# Antibody mutations at the surface of GABARAPL1

The antibody Fv considered here covers a mixed surface on gamma-aminobutyric acid receptor-associated protein-like 1 (GABARAPL1). An exposed strand offers backbone hydrogen bonds, a neighbouring helix presents hydrophobic side chains, and lysines and an arginine border both.

Target sequence: MSSQYQRSVPVEVRRAEGERVRAKHPDKIPIIVERAQRSRAPELDKKKYLVPSDLTVGQLCFLIRQRVSLRPEEALFFFVNNSLPPSSSPLSAVYEEHHEEDLFLYMTYSNESVYGA

Starting antibody: VH: QVQLVESGGGVVRPGRSLRLSCAASGFTFSNHSMNWVRQAPGKGLEWVAYINDEGDEKYYRDSVKGRFTISRDDSKNTLYLQMNSLRTEDTAVYYCARADSMIEVEDDASEALDVWGLGTTVTVSS VL: DIVMTQSPLSLSVTPGEPASISCRSSQSLLNKRRDYLLDWYLQKPGHSPQLLIYLAAFRHSGVPDRFSGSGSGTEYTLKISRVEAEDVGVYYCMQSLEKRYTFGQGTKLEIK

In silico complex, binder last:
Amino acid sequence: MSSQYQRSVPVEVRRAEGERVRAKHPDKIPIIVERAQRSRAPELDKKKYLVPSDLTVGQLCFLIRQRVSLRPEEALFFFVNNSLPPSSSPLSAVYEEHHEEDLFLYMTYSNESVYGA
Amino acid sequence: QVQLVESGGGVVRPGRSLRLSCAASGFTFSNHSMNWVRQAPGKGLEWVAYINDEGDEKYYRDSVKGRFTISRDDSKNTLYLQMNSLRTEDTAVYYCARADSMIEVEDDASEALDVWGLGTTVTVSS
Amino acid sequence: DIVMTQSPLSLSVTPGEPASISCRSSQSLLNKRRDYLLDWYLQKPGHSPQLLIYLAAFRHSGVPDRFSGSGSGTEYTLKISRVEAEDVGVYYCMQSLEKRYTFGQGTKLEIK
């Protein structure tokens, strides 16, 4: 249920980092990207990203697909709070609605479009 | 509103020196690596020098190494290029360029040149 | 240093038609994270260069979606789906894998 990053880093440390990053880079979105627990997709080696505010969910998906070396025919889906945000949504809009108290946006990726079937 | 303005160009004879300045405004100068890029008349772009955000890591193209020095003064939001022992082949428009880590990952330092100045012209001739 | 080679060096295009510019590097531009460290710049006549594409495929803010980048390893392509008059200028690829940046020779785009 909770992210691996949240389990391994105390909330006060995460919030301090989130506050520092937002103050230093107000035009960028801090994101934690992790593989969904049941997914068969390859795991990323790094989970902390800082991206331009107008980058879309679809563009982030393209970056992650490239990072895990997925073939063009292989599917990848991104989830925020167990929902699929539209691929055309800018990450700034997703962030405003869904960032956590530590000021990070948490996203998970999976090779399946439905959670917990 | 983000702006880079170069100055200090001019006409000089070979063997002489010039100091270029680049005044930055509209952003936190100390957060960015900075570069000089030049363009000889009718030619393409040529990278000249790099300085990181802390000012302690510098790189130069081979043809200027030992003659040019890049530096920064974060208190004045200014980038500099000291050009000594100038040669005719250094004749160019010199651009100041800001680097940004467009998508940053923990230990990733890949950067693009996202803001450029208007350029200042250096002419080295006898 | 990493050598960047563009082709063609000059291109004349009828307005509304597509254009394609190639860039080849002397070594792979893939980093440890599997990013392709290739950027594209446009220099319009009488102006400073401007960033168009970073990481081979990502449009910079404000760049129209008719511009797209692709490629991998040592071969990269910039495409303009429908060329407009404002697209005239010289296009440069640049590798950012090493801080000692290197540019391609430039491709001059003109309107017929």
């Amino acid at each position: 249920m909770s992210s691996q990053y949240q389990r391994s880093v105390p909330v006060e440390v995460r919030r301090a980092e989130g506050e520092r990053v937002r103050a230093k880079h107000p035009d960028k979105i801090p994101i934690i990207v992790e593989r969904a627990q049941r997914s068969r997709a390859p795991e990323l080696d790094k989970k902390k990203y800082l991206v331009p505010s107008d980058l879309t969910v679809g563009q982030l998906c393209f970056l992650i697909r490239q990072r895990v070396s997925l073939r063009p025919e292989e599917a990848l889906f991104f989830f925020v709070n167990n929902s699929l945000p539209p691929s055309s949504s800018p990450l700034s809009a997703v962030y405003e609605e869904h960032h956590e108290e530590d000021l990070f946006l948490y996203m998970t990726y999976s090779n399946e479009s439905v959670y917990g079937a | 509103q983000v702006q880079l303005v170069e100055s200090g160009g001019g006409v000089v004879r070979p063997g002489r020196s010039l100091r270029l300045s680049c005044a930055a405004s509209g952003f936190t100068f100390s957060n960015h690596s900075m570069n000089w890029v030049r363009q000889a008349p009718g030619k393409g772009l040529e990278w000249v020098a790099y300085i990181n955000d802390e000012g302690d890591e510098k790189y130069y193209r081979d043809s200027v190494k030992g003659r040019f020095t890049i530096s920064r003064d974060d208190s004045k939001n200014t980038l500099y290029l000291q050009m000594n022992s100038l040669r005719t082949e250094d004749t160019a428009v010199y651009y100041c360029a800001r680097a940004d880590s467009m998508i940053e990952v923990e230990d990733d330092a890949s950067e693009a040149l996202d803001v450029w100045g208007l350029g200042t012209t250096v002419t080295v001739s006898s | 240093d990493i050598v960047m080679t563009q082709s063609p060096l000059s291109l004349s295009v009828t307005p509304g038609e597509p254009a394609s510019i190639s860039c080849r590097s002397s070594q792979s531009l893939l980093n440890k994270r599997r990013d392709y460290l290739l950027d594209w710049y446009l220099q319009k006549p009488g102006h400073s260069p401007q960033l168009l594409i970073y990481l081979a495929a990502f449009r910079h803010s404000g760049v129209p979606d008719r511009f797209s980048g692709s490629g991998s390893g040592t071969e990269y392509t910039l495409k303009i789906s429908r060329v407009e008059a404002e697209d005239v200028g010289v296009y440069y690829c640049m590798q950012s894998l090493e801080k000692r940046y290197t540019f391609g020779q430039g491709t001059k785009l003109e309107i017929k």

HC and LC mark the antibody's heavy and light chains, and residues without either label belong to the target. Numbering runs sequentially along each chain instead of following an antibody scheme. All structures and outcomes here come from computation, not measurement.

At the start, CDR-H3 lies along the target strand around Leu50, CDR-L1 meets Gln66 and Arg67, and CDR-L2 covers the helix around Phe62. Each mutant is built from and compared with the current lead, initially this starting antibody.

## LC F58I

Binding is evaluated for LC F58I, which is predicted to help. The CDR-L2 phenylalanine rests against Leu55, Gln59, Phe62 and Leu63, whereas isoleucine keeps only Gln59 and Leu63. A compact, branched side chain may fit this helix more comfortably, despite touching less of it. This mutant becomes the current lead.

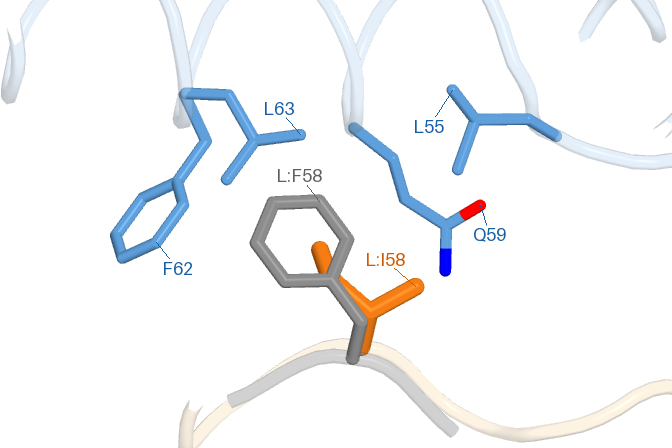
LC F58I beside Leu55, Gln59, Phe62 and Leu63, with the old side chain gray, the new one orange and target residues blue. Each close-up shows one of several predicted models, with close polar atoms joined by dashes; only those that persist from model to model count as bonds in the text.

## HC S101I

The HC S101I mutant is predicted to bind far more strongly. In the current lead, this CDR-H3 serine only grazes Lys28. With isoleucine, a backbone hydrogen bond to Lys28 shifts from HC Met102 to HC Ile101. LC Arg33 also gains a backbone hydrogen bond to Arg67, and LC Leu55 meets Leu63.

Since β-branched residues restrict the backbone, isoleucine may work by settling the loop into a favorable shape. The mutation is carried forward.

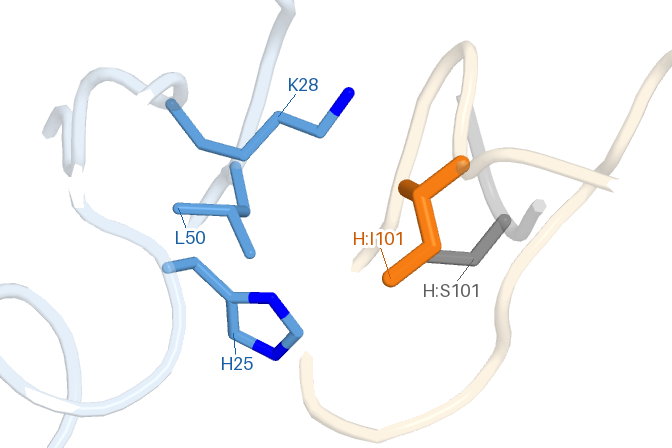
HC S101I with target His25, Lys28 and Leu50.

## LC D35L

With LC D35L, the modelled complex stays about as stable as before. The aspartate's salt bridge to Arg67 gives way to leucine packing against the same residue. Arginine has a hydrocarbon stem as well as a charged tip, so one interaction may substitute for the other. The current lead is unchanged.

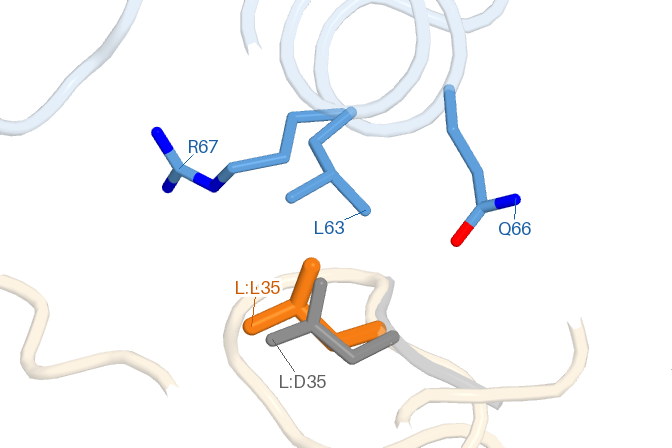
LC D35L with target Leu63, Gln66 and Arg67.

## HC M102Y

The predicted binding verdict for HC M102Y is much worse. Methionine lightly brushes Val51 and Pro52, while tyrosine lies against Pro52, and LC Arg33 loses its backbone hydrogen bond to Arg67. The rigid ring may displace the antibody where a flexible chain is easily accommodated. Methionine stays.

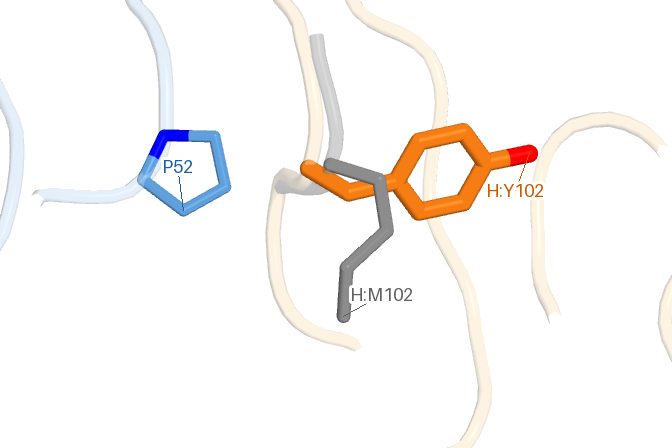
HC M102Y beside target Pro52.

## HC E104Q + LC R33D

Owing to HC E104Q + LC R33D, the complex is predicted to strengthen. HC Gln104 keeps the glutamate's packing and backbone pairing with Leu50. LC Asp33 retains the backbone hydrogen bond to Arg67 and adds a salt bridge to Lys46, while HC Glu106 gains a hydrogen bond to the Lys47 backbone.

Removing an arginine from these basic surroundings makes chemical sense, but the comparison cannot divide the credit between the mutations. Both enter the current lead.

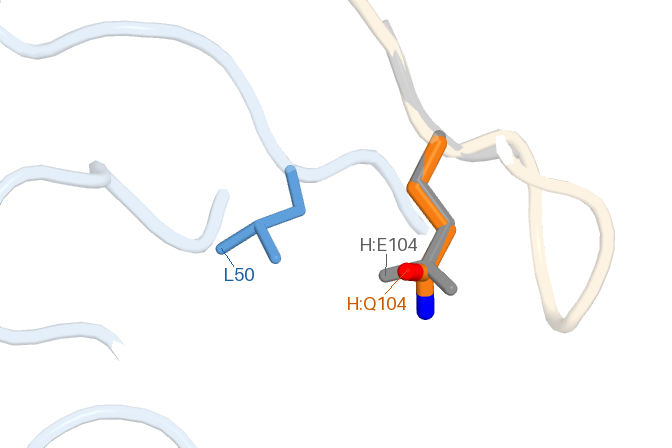
HC E104Q beside target Leu50.

## HC N31S + HC D100Q

In the computed evaluation, HC N31S + HC D100Q neither helps nor hurts binding. Serine preserves the asparagine's contacts with Lys24. HC Asp100 forms a salt bridge with Lys28 but sits near the like-charged Asp27, whereas glutamine hydrogen-bonds to both. Losing an attraction and a repulsion together may even out. Neither mutation is kept.

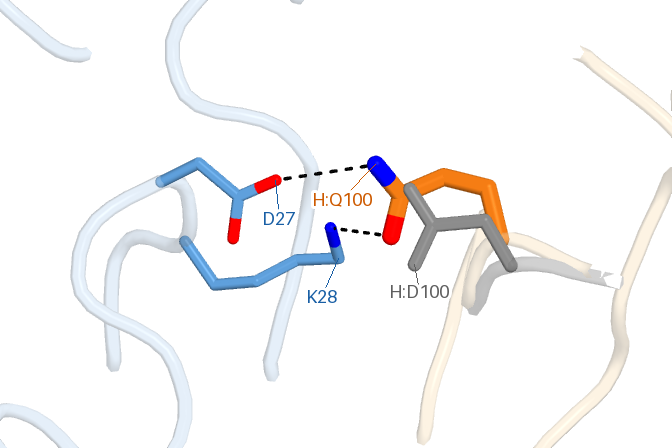
HC D100Q with target Asp27 and Lys28.

## LC R34T + LC Y36H

The LC R34T + LC Y36H mutant is expected to bind about as strongly as the current lead. Threonine gives up the arginine's packing against Arg67 and its hydrogen bonds to Ser69 and the Gln66 backbone. Histidine replaces tyrosine packing with a hydrogen bond to Gln66. Either that bond compensates or the lost contacts contribute little, and the pair is set aside.

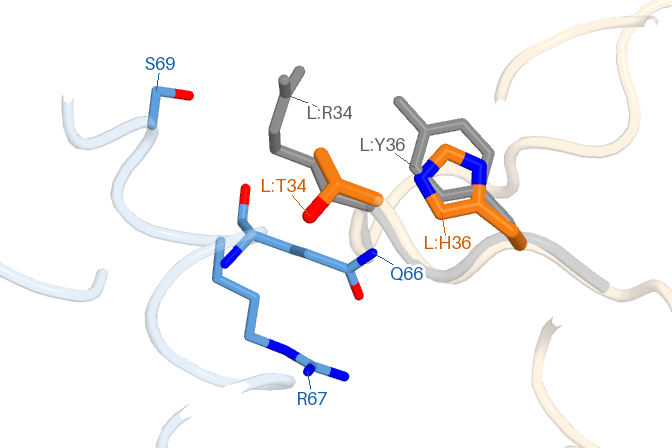
LC R34T + LC Y36H with target Gln66, Arg67 and Ser69.

## HC I103F + LC I58F

Owing to HC I103F + LC I58F, the modelled complex weakens. HC Phe103 extends the isoleucine's Val51 contact to Tyr49 and Leu63, and LC Phe58 regains Leu55 and Phe62. Meanwhile, LC Tyr36 loses its packing with Gln66, LC Leu55 leaves Leu63, and the Arg67 salt bridge passes from LC Asp35 to LC Asp33.

The rings may crowd the area around Leu63. Phenylalanine has already fared worse at LC position 58, so the effect of HC I103F alone is uncertain. Both isoleucines stay.

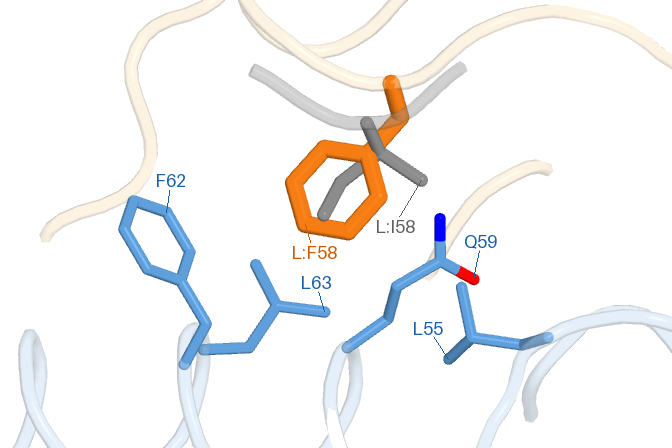
LC I58F with target Leu55, Gln59, Phe62 and Leu63.

## HC D100K + LC Y36N

For HC D100K + LC Y36N, the verdict is a large drop in predicted binding. Lysine reverses the aspartate's relationships, pairing with Asp27 while facing the like charge of Lys28. The short asparagine scarcely reaches Gln66, against which tyrosine rests. Either charge repulsion or lost ring packing could be responsible, and new salt bridges elsewhere do not rescue the mutant. The current lead stands.

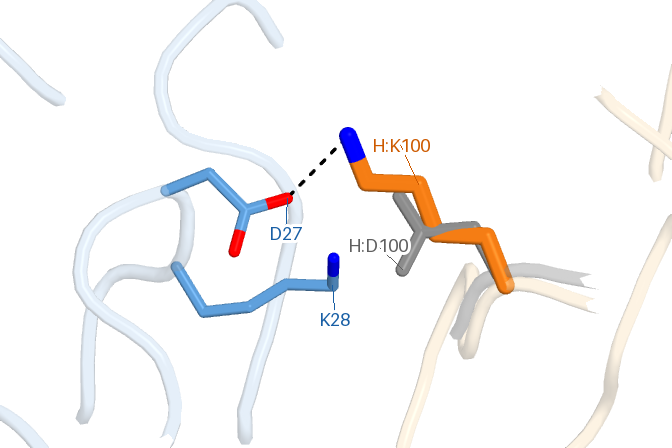
HC D100K with target Asp27 and Lys28.

## HC E106Q

Binding is evaluated for HC E106Q, which makes little predicted difference. Glutamine keeps the packing against Lys46 and the backbone pairing with Lys48. It loses the glutamate's Lys48 packing and side-chain hydrogen bonds to the Lys47 and Lys48 backbone. This suggests that main-chain pairing matters more here than charge. Glutamate is retained.

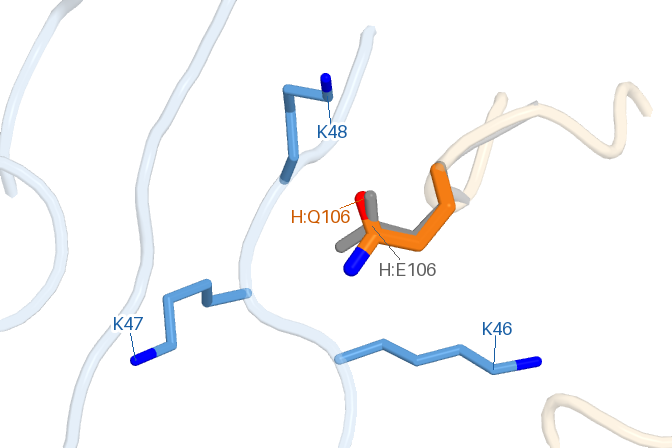
HC E106Q with target Lys46, Lys47 and Lys48.

## HC I101D + LC R34N

The HC I101D + LC R34N mutant is expected to bind far less strongly. Aspartate makes little contact with Lys28, and the backbone hydrogen bond returns to HC Met102. LC Asn34 keeps the Ser69 bond but trades the arginine's other contacts for a bond to the Arg67 backbone. LC Leu55 and LC Ile58 both lose Leu63.

These shifts partly undo those seen with HC S101I, which points toward altered loop shape, although neither mutation is isolated. Both are dropped.

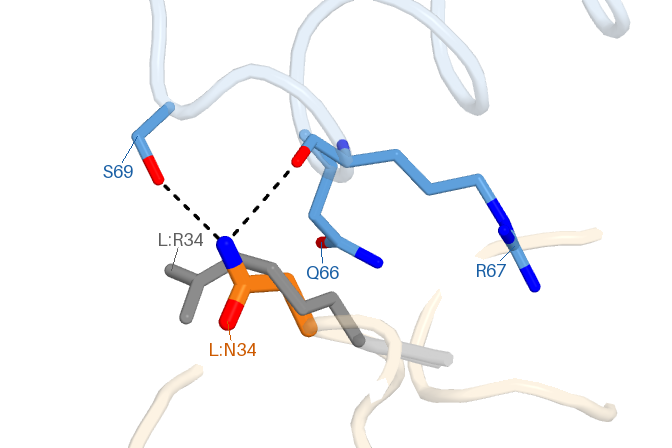
LC R34N with target Gln66, Arg67 and Ser69.

## LC D33Q

With LC D33Q, the complex is predicted to hold about as well as before. Glutamine keeps the backbone hydrogen bond to Arg67 but loses the Lys46 salt bridge. That bridge therefore seems dispensable and is unlikely to explain the earlier paired gain by itself. Aspartate remains.

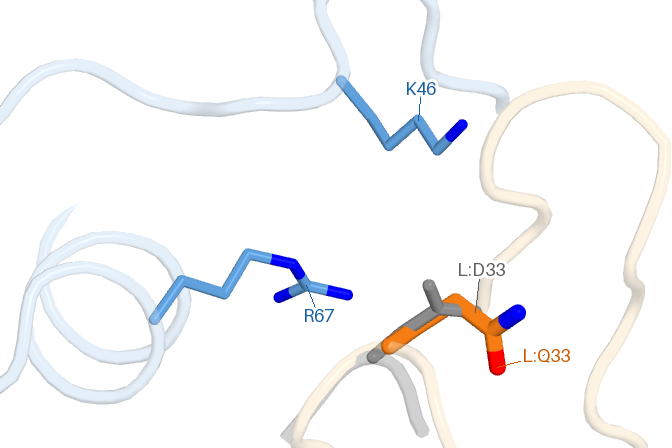
LC D33Q with target Lys46 and Arg67.

## HC V105I

The computed binding verdict for HC V105I is steady. Isoleucine preserves the valine's packing against Lys46 and Tyr49 and also reaches Arg67, whose salt bridge moves from LC Asp35 to LC Asp33. The site appears to accept the extra carbon without rewarding it, and valine stays.

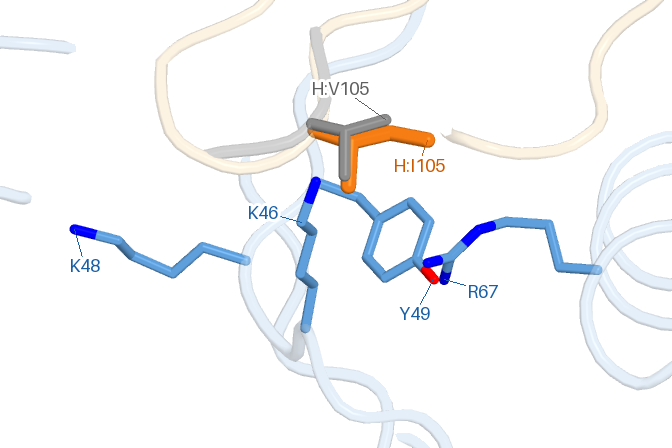
HC V105I with target Lys46, Lys48, Tyr49 and Arg67.

## HC D53G + LC D35E

On evaluation, HC D53G + LC D35E leaves predicted binding about level. Glycine removes a marginal CDR-H2 contact with Lys24. LC Glu35 loses the Arg67 salt bridge and only skims Gln66, but LC Asp33 takes over the pairing, which may cushion the loss. Neither mutation is adopted.

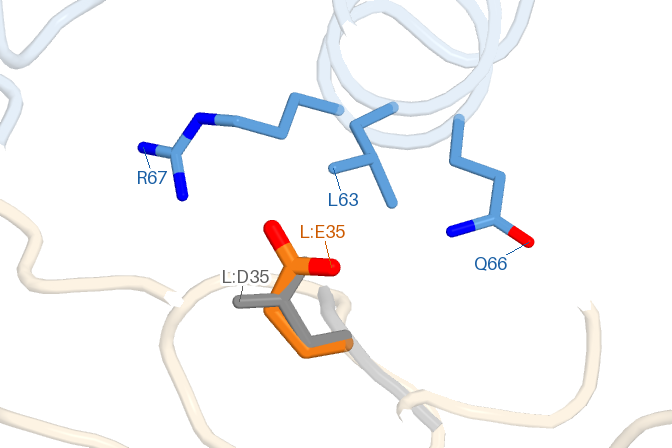
LC D35E with target Leu63, Gln66 and Arg67.

## LC Y36H + LC A57I

The LC Y36H + LC A57I mutant is predicted to bind about as strongly as the current lead. Histidine again exchanges packing for a hydrogen bond to Gln66. Isoleucine rests on Phe62 just as alanine does, so its added bulk finds no new partner. The pair is not carried forward.

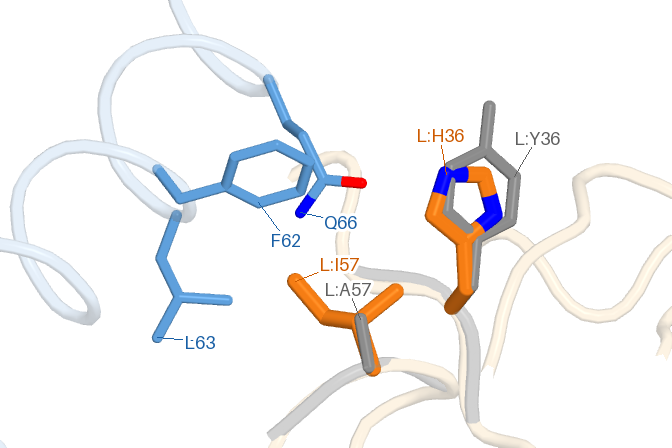
LC Y36H + LC A57I with target Phe62, Leu63 and Gln66.

## The resulting antibody and what the target wants

The best design overall carries HC S101I + HC E104Q + LC R33D + LC F58I. It is predicted to bind far better than the start, with a confidently modelled interface.

Final antibody: VH: QVQLVESGGGVVRPGRSLRLSCAASGFTFSNHSMNWVRQAPGKGLEWVAYINDEGDEKYYRDSVKGRFTISRDDSKNTLYLQMNSLRTEDTAVYYCARADIMIQVEDDASEALDVWGLGTTVTVSS VL: DIVMTQSPLSLSVTPGEPASISCRSSQSLLNKDRDYLLDWYLQKPGHSPQLLIYLAAIRHSGVPDRFSGSGSGTEYTLKISRVEAEDVGVYYCMQSLEKRYTFGQGTKLEIK

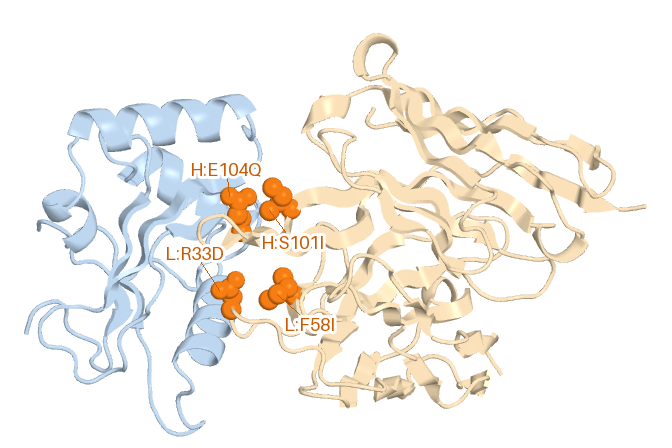
The whole final complex, with the target pale blue, the antibody pale orange and side chains that differ from the start as orange spheres.

The predictions favor a CDR-H3 whose backbone meets Lys28, Leu50 and Lys48 through HC positions 101, 104 and 106. Isoleucine is preferred at HC 101, glutamine suits HC 104, and either glutamate or glutamine serves at HC 106. Branched aliphatic residues at HC 103 and HC 105 cover Val51 and Tyr49.

On the helix, the predictions favor compact LC Ile58 against Gln59 and Leu63, with tyrosine or histidine at LC 36 beside Gln66. Near Lys46 and Arg67, acidic or neutral residues serve at LC 33 and LC 35, and neither position's salt bridge appears essential.

The models argue against aromatic rings at HC 102 and LC 58, and against the pairs HC D100K + LC Y36N and HC I101D + LC R34N. On this surface, they appear to reward backbone placement and comfortable fit more than added contact.